Side-chain changes in a nanobody against a cyanobacterial protein

The target was a glycosyl transferase family 3 N-terminal domain-containing protein from Cyanobacteriota.

Target sequence: MQAPIHLPGSQTPPLETPTDQLIREILAARRITRADQERFMAILLSKTSLGEKEQTQINLLFDALRNGRLRVVD

Starting nanobody, numbered sequentially along the chain: QVQLQESGGGLVQPGGSLRLSCAASGFTSNVLALNWVRQAPGEGREWVSSIWPVFDKTYYADSVKGRFTIARDNVKNTLYLLMDSLKSDDTAVYYCARLQRDPDNPGIVTISWGQGTQVTVSS

The two are predicted to dock like this:
């Protein structure tokens, strides 16, 4: 059972970065669109470094791509 | 230890063309994306173009579509940016960037940056 990403509240910080959220959505849908790919690159390459969770999520995304576990949708 | 080295920048007139090169040690299966990014004076970095090797597909920012072409040569381990119809707004330092897994620890993903090459478009 998956817990919610974040709880409602006045000062709850985000649980994920926009990069992490995008990757999670792609993996859950088991598909990746061209728009997803363009958004991913635009967000990622605006950063100077990657957090540990981001590194894990990027790895999972590319493993799924290499193993054919995601449908590529144009 | 320098892993990425850009070259091919210079001064060119509007409407001109340049080819940028990025020599890289090893285009291996650990490479996730190969990219060009630019930074104009006083501005943040702007993504320009990418290749995702798993698809061998190319992606471009709207500002350069139809004018720039990204390509790679796996034999020479070189990434290229072919720039046509250059405009003054293209003036920037151009960096290549590589998203890759650490070959010794695949759970680690890093972005590697080159030192940049200056492109100046001036009449």
């Amino acid at each position: 059972m998956q817990a919610p990403i974040h709880l409602p509240g006045s000062q709850t910080p985000p649980l994920e970065t926009p990069t992490d959220q995008l990757i999670r959505e792609i993996l859950a849908a088991r598909r990746i669109t061209r728009a997803d790919q363009e958004r991913f690159m635009a967000i990622l390459l605006s950063k100077t470094s990657l957090g540990e969770k981001e590194q894990t999520q990027i790895n999972l995304l590319f493993d799924a791509l290499r193993n054919g576990r995601l449908r590529v949708v144009d | 230890q320098v892993q990425l080295q850009e070259s091919g920048g210079g001064l060119v007139q509007p409407g001109g063309s340049l080819r940028l090169s990025c020599a890289a040690s090893g285009f291996t299966s650990n490479v996730l994306a190969l990219n060009w990014v630019r930074q104009a004076p006083g501005e943040g970095r702007e993504w320009v173009s990418s290749i995702w090797p798993v698809f061998d597909k190319t992606y471009y920012a709207d500002s350069v579509k139809g004018r720039f072409t990204i390509a790679r040569d796996n034999v020479k381990n070189t990434l290229y940016l072919l720039m046509d119809s250059l405009k003054s707004d293209d003036t920037a330092v151009y960096y290549c960037a590589r998203l890759q897994r650490d070959p010794d620890n695949p759970g680690i993903v890093t972005i590697s940056w080159g030192q940049g090459t200056q492109v100046t478009v001036s009449s």

All structures and binding outcomes described here were predicted by computation, and none was measured.

The first variant carried L32Y, in the binder's CDR1 loop, and was expected to help greatly. Leu32 had rested against the target's Phe62. Tyrosine kept that contact and added a hydrogen bond to the target's Arg66. An aromatic ring tipped with a hydroxyl plausibly suited a place where a hydrophobic patch met polar residues, although contacts elsewhere changed too. This became the best design so far.

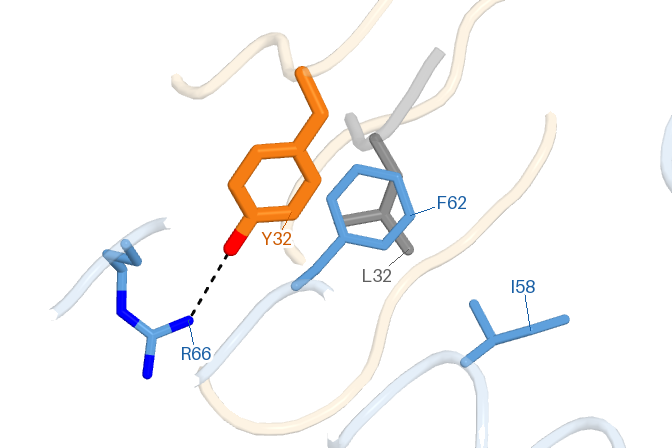
L32Y, with the old side chain in gray, the new one in orange, and target residues Ile58, Phe62 and Arg66 in blue. These views use one predicted model apiece and draw its polar contacts as dashes; only those that persist from model to model count as bonds in the text.

The mutation W52M, in CDR2, was expected to hurt. The binder's Trp52 had spanned the target's Gln37, Phe40, Met41, Phe62 and Leu65, bridging two helical stretches. Methionine reached only Met41 and Phe62. Its slender chain was still hydrophobic but probably could not cover the surface as a broad indole ring did, so tryptophan stayed.

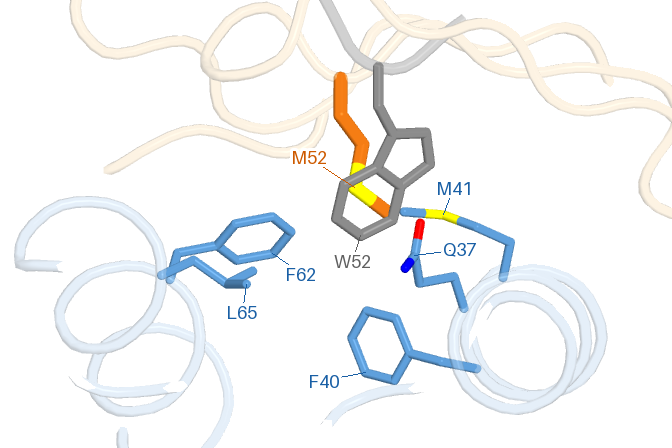
W52M beside target residues Gln37, Phe40, Met41, Phe62 and Leu65.

In CDR3, V109Y was expected to hurt badly. The binder's Val109 had touched the target's Ile58 and Phe62 while its backbone formed hydrogen bonds to Gln55 and Asn59. Tyrosine retained the hydrophobic contacts and made its own bond to Asn59, but the backbone bonds disappeared. The larger ring may have held the loop away from the helix. Valine was kept.

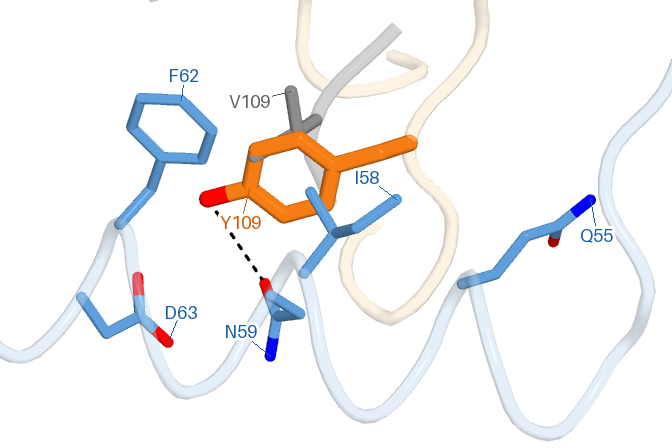
V109Y with target residues Gln55, Ile58, Asn59, Phe62 and Asp63.

A97R was expected to make little difference. The binder's Ala97 had only grazed the target's Leu45, whereas arginine formed hydrogen bonds to the target backbone at Leu44 and Lys47. The binder also shifted, and its framework residues Val37 and Trp47 lost some contacts as others formed. Gains and losses may have cancelled, and the mutation was not carried forward.

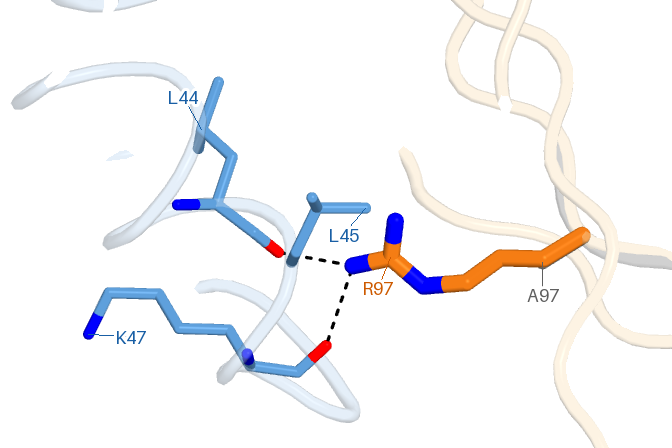
A97R near target residues Leu44, Leu45 and Lys47, with the old binder laid onto the new pose.

The variant Y32V was expected to hurt. Valine still met the target's Phe62 but could not make tyrosine's hydrogen bond to Arg66. Being short and branched close to the backbone, it may also have filled the space less well. The comparison did not separate these explanations, and the binder kept Tyr32.

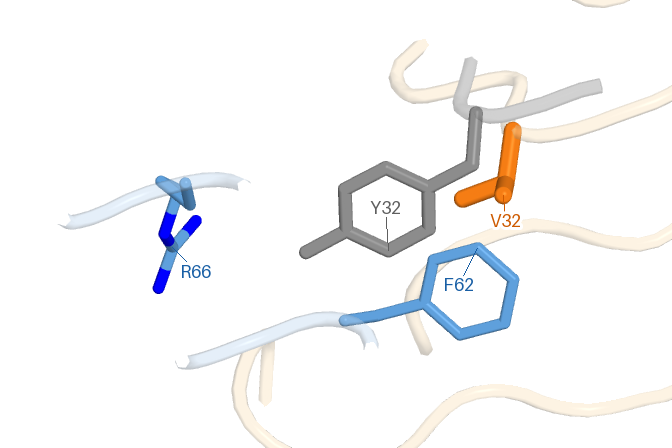
Y32V beside target residues Phe62 and Arg66.

Made together, Y32F, Y59F and V109Q were expected to hurt greatly. The binder's Phe32 stayed on the target's Phe62 but lacked the hydroxyl for Arg66. Its Phe59 lost a hydrogen bond to the target's Gln37 and contact with Arg34 and Glu38, lying against Gln37 and Val72. Its Gln109 left the target's Phe62 and bonded to Asn59 through the side chain instead of the backbone. No single mutation could be blamed, and all three were dropped.

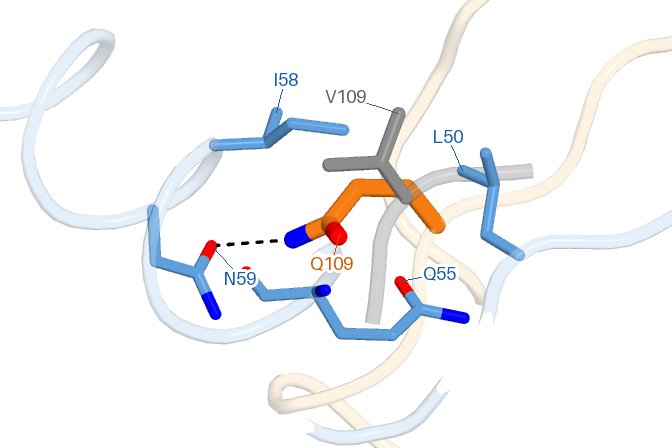
V109Q with target residues Leu50, Gln55, Ile58 and Asn59, the old binder superimposed on the new pose.

L99Q, in CDR3, was expected to hurt severely. The binder's Leu99 had nestled against the target's Leu44 and Phe62. With glutamine, the complex could not be modelled reliably, leaving no new contacts to interpret. A likely cause was the cost of burying a polar amide among side chains that offered it no hydrogen bonds. Leucine remained.

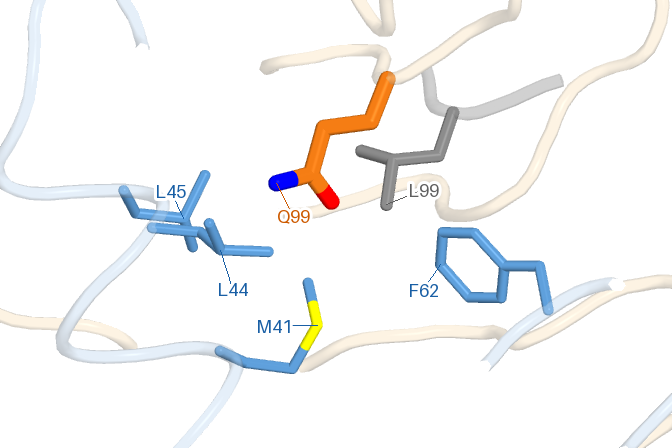
L99Q with target residues Met41, Leu44, Leu45 and Phe62.

A variant bearing W52N was expected to hurt. Asparagine made no consistent contact with the target, giving up the whole patch that tryptophan had covered, and the binder's Val109 lost its backbone hydrogen bonds. Taken with the methionine result, this suggested that position 52 needed a large nonpolar surface. Tryptophan was again retained.

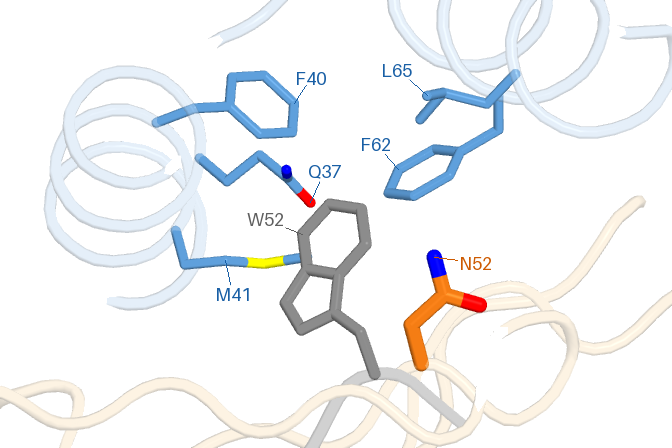
W52N with target residues Gln37, Phe40, Met41, Phe62 and Leu65.

The combination of Y32W, S50Y and Y59D was expected to hurt greatly. Beforehand, the binder's Tyr32 had engaged the target's Phe62 and Arg66, Ser50 had brushed the target's Met41, and Tyr59 had lain along the target's Arg34, Gln37 and Glu38. Afterward, no dependable arrangement of the two proteins emerged. Crowding by the larger rings and repulsion between aspartate and Glu38 were both possible, but neither was isolated. The set was discarded.

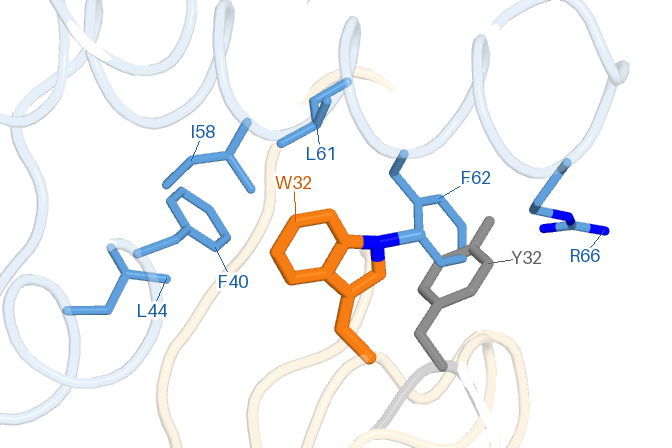
Y32W with target residues Phe40, Leu44, Ile58, Leu61, Phe62 and Arg66.

F55I, in CDR2, was expected to help greatly. Isoleucine touched the same target residues as phenylalanine, Leu65 and Val72, so its own contacts did not explain the gain. Elsewhere, the binder's Trp52 reached the target's Ile32, and Tyr32 formed a hydrogen bond to the target's Asn59 as Val109 lost one. The more compact side chain may have let neighboring loops settle differently. This variant, with Tyr32 and Ile55, became the best design so far.

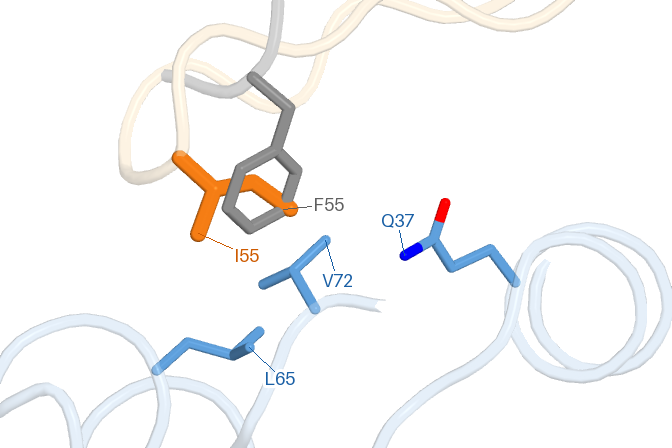
F55I beside target residues Gln37, Leu65 and Val72.

The CDR1 mutation V31T was expected to leave binding about the same. Neither valine nor the similarly shaped threonine held a lasting contact with the target, which probably explained why the added hydroxyl mattered so little. The binder kept Val31.

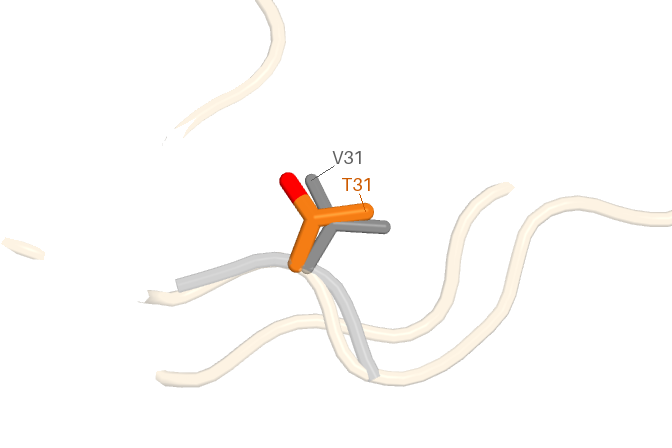
V31T, with no target residue close enough to be drawn.

T58A, I108T and I111L, introduced together, were expected neither to help nor to hurt. Binder position 58 had no stable target contact before or after, and Thr108 sat more closely against the target's Gln55 than isoleucine had. At binder position 111, contact moved from the target's Leu44 and Leu50 to Leu45, exchanging one hydrophobic fit for another. The variant was set aside.

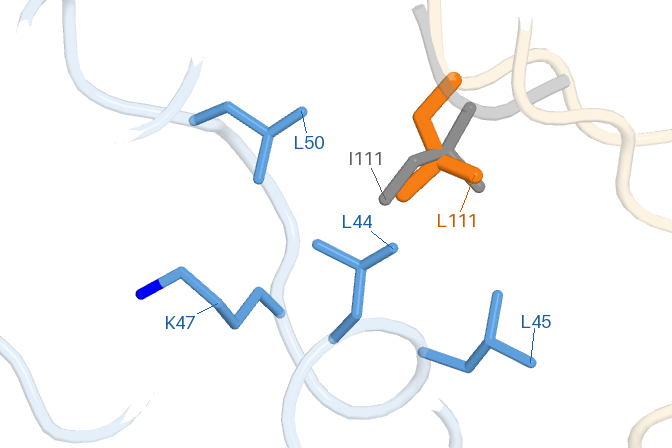
I111L with target residues Leu44, Leu45, Lys47 and Leu50.

R101F, in CDR3, was expected to hurt badly. The binder's Arg101 had made a hydrogen bond to the target's Asn59 and a salt bridge to Asp63, despite lying near the positive charge of Arg66. Phenylalanine could make neither and found no consistent contact of its own. The polar interactions apparently outweighed any repulsion, and arginine was retained.

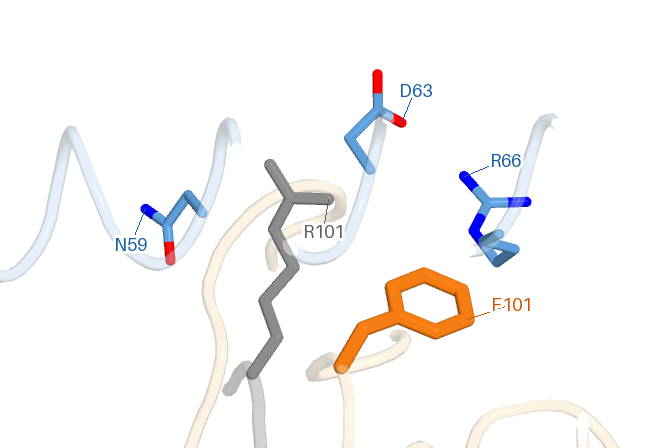
R101F near target residues Asn59, Asp63 and Arg66.

Y32L, which restored the starting residue, was expected to change little. In the best design so far, Tyr32 lay against the target's Ile58, Asn59 and Phe62 and hydrogen-bonded to Asn59, while leucine touched only Phe62. These contacts did not explain the tie. Tyrosine's large advantage had appeared when the binder carried Phe55, so its value seemed to depend on the rest of the interface. Tyr32 stayed in place.

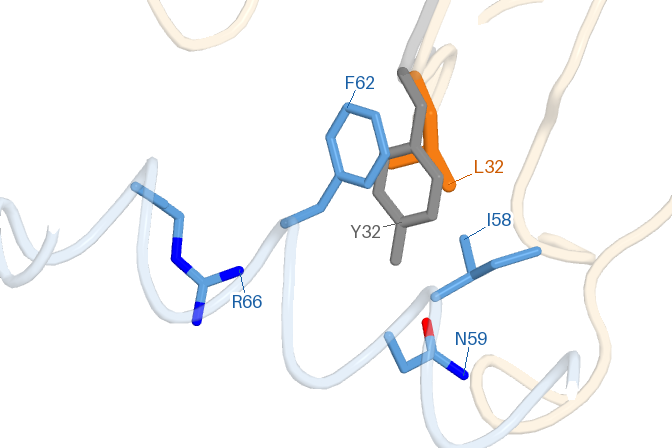
Y32L with target residues Ile58, Asn59, Phe62 and Arg66.

Y32V, now made alongside Ile55, was expected to hurt. Like leucine, valine touched only the target's Phe62, but here the binder's Trp52 and Leu99 both lost contact with that ring. Because leucine had been tolerated without a hydroxyl, valine's shorter reach or different branching was a likelier cause than the missing hydrogen bond. The mutation was not kept.

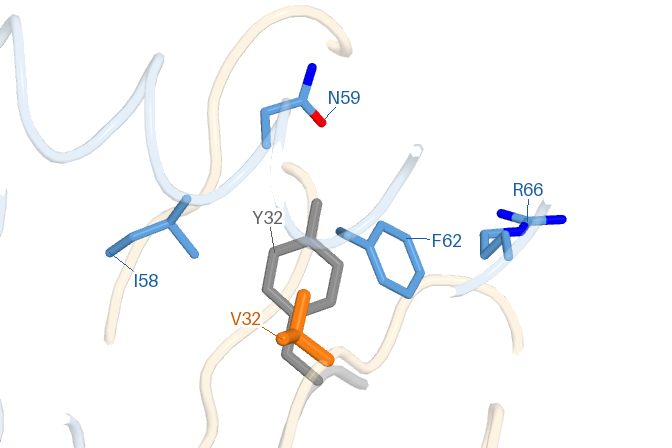
Y32V with target residues Ile58, Asn59, Phe62 and Arg66.

The variant I55E was expected to hurt severely. Isoleucine had leaned on the target's Leu65 and Val72, whereas glutamate had no regular partner, and the contacts that the binder's Tyr32 and Trp52 had gained with F55I vanished. A carboxylate is costly to remove from water and probably could not settle on this nonpolar patch. Ile55 remained.

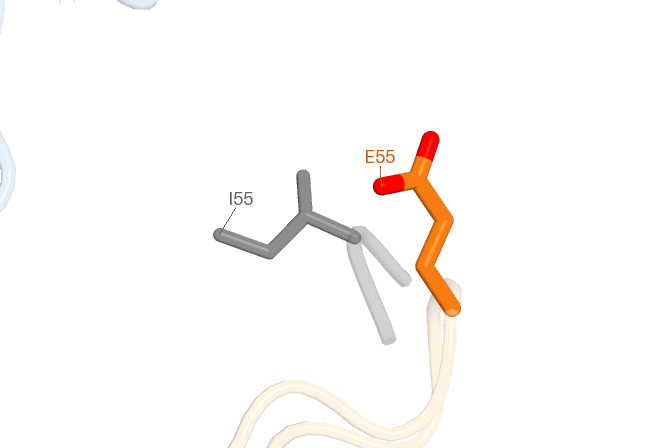
I55E, with the old binder laid onto the new pose and no target residue near enough to be drawn.

R101Q was expected to hurt greatly. Although glutamine can form hydrogen bonds, it preserved neither arginine's bond to the target's Asn59 nor its contact with Asp63. The binder's Tyr32 also came away from Asn59. With aromatic and neutral polar replacements both faring poorly, the position appeared to need arginine's length and positive charge, and Arg101 stayed.

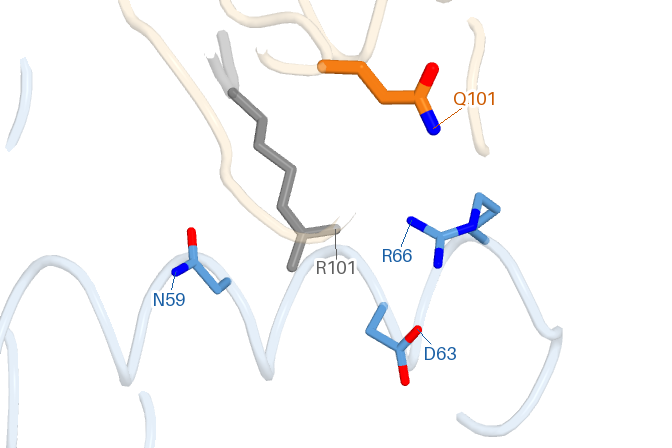
R101Q near target residues Asn59, Asp63 and Arg66.

Three CDR3 mutations, D104R, G107K and I111L, were together expected to help. Binder position 104 made no persistent contact with either side chain, and Lys107, like glycine, only skimmed the target's Gln55 and Asn59. The binder's Leu111 kept contact with the target's Leu44 and exchanged Leu50 for Leu45. Either this repacking or the loop's more positive charge could have contributed, but I111L had also appeared in a neutral combination, and none of the three was tested alone. The variant became the best design so far.

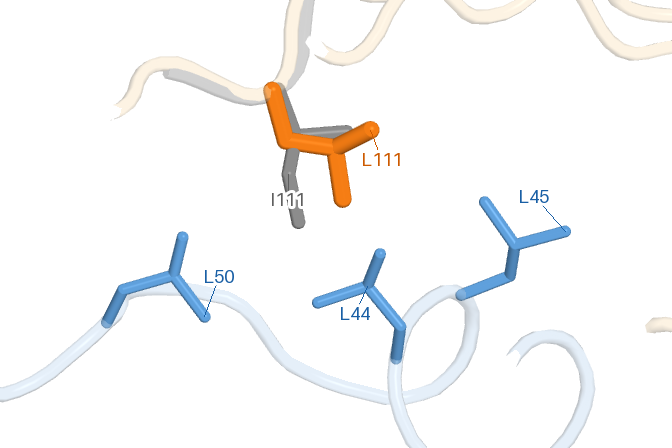
I111L beside target residues Leu44, Leu45 and Leu50.

The combination of V54K, A97I and L111I was expected to hurt. The binder's Val54 had touched the target's Leu65 and Arg66, and lysine lost both, perhaps repelled by the arginine. Its Ile97 met the target's Leu45 more fully than alanine had, while Ile111 returned to the target's Leu44 and Leu50. The loss at position 54 was a plausible cause, though inseparable from the other changes, and none was adopted.

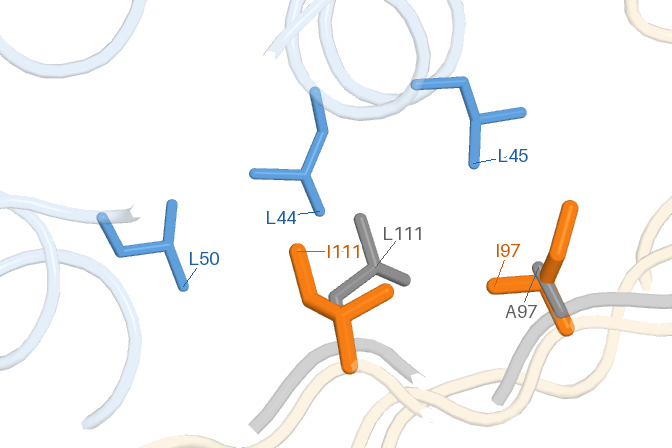
L111I and A97I with target residues Leu44, Leu45 and Leu50.

The best design overall carried L32Y, F55I, D104R, G107K and I111L, and was predicted to bind far better than the starting nanobody.

Final sequence: QVQLQESGGGLVQPGGSLRLSCAASGFTSNVYALNWVRQAPGEGREWVSSIWPVIDKTYYADSVKGRFTIARDNVKNTLYLLMDSLKSDDTAVYYCARLQRDPRNPKIVTLSWGQGTQVTVSS

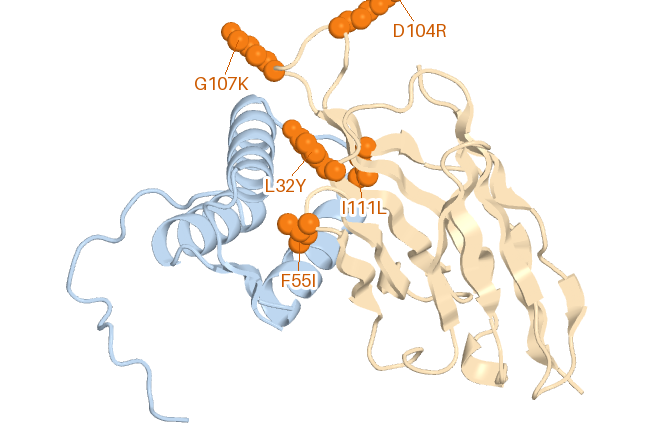
The whole final complex, with the target in pale blue, the binder in pale orange and side chains that differ from the start as orange spheres.

The predictions favored a binder that covered the target's hydrophobic helical surface with well-fitted nonpolar side chains. These included a broad tryptophan at 52 over the target's Phe40, Met41, Phe62 and Leu65, a leucine at 99 against Leu44 and Phe62, and an isoleucine at 55 against Leu65 and Val72. A small valine at 109 went with a backbone hydrogen bond to the target's Gln55, while the binder's Val37, Trp47, Leu111 and Trp113 gathered around the target's Leu45. Binder position 32 favored tyrosine, with leucine about as good once Ile55 was present.

Among polar contacts, the clearest predicted preference was for the binder's Arg101, paired with the target's Asn59 and Asp63. Support for the binder's Val54, Tyr59, Arg104, Lys107 and Leu111 came only from combined mutations and was less certain. The predictions disfavored polar or charged replacements at 55 and 99, smaller side chains at 52, valine at 32, a bulky ring at 109 and neutral residues at 101.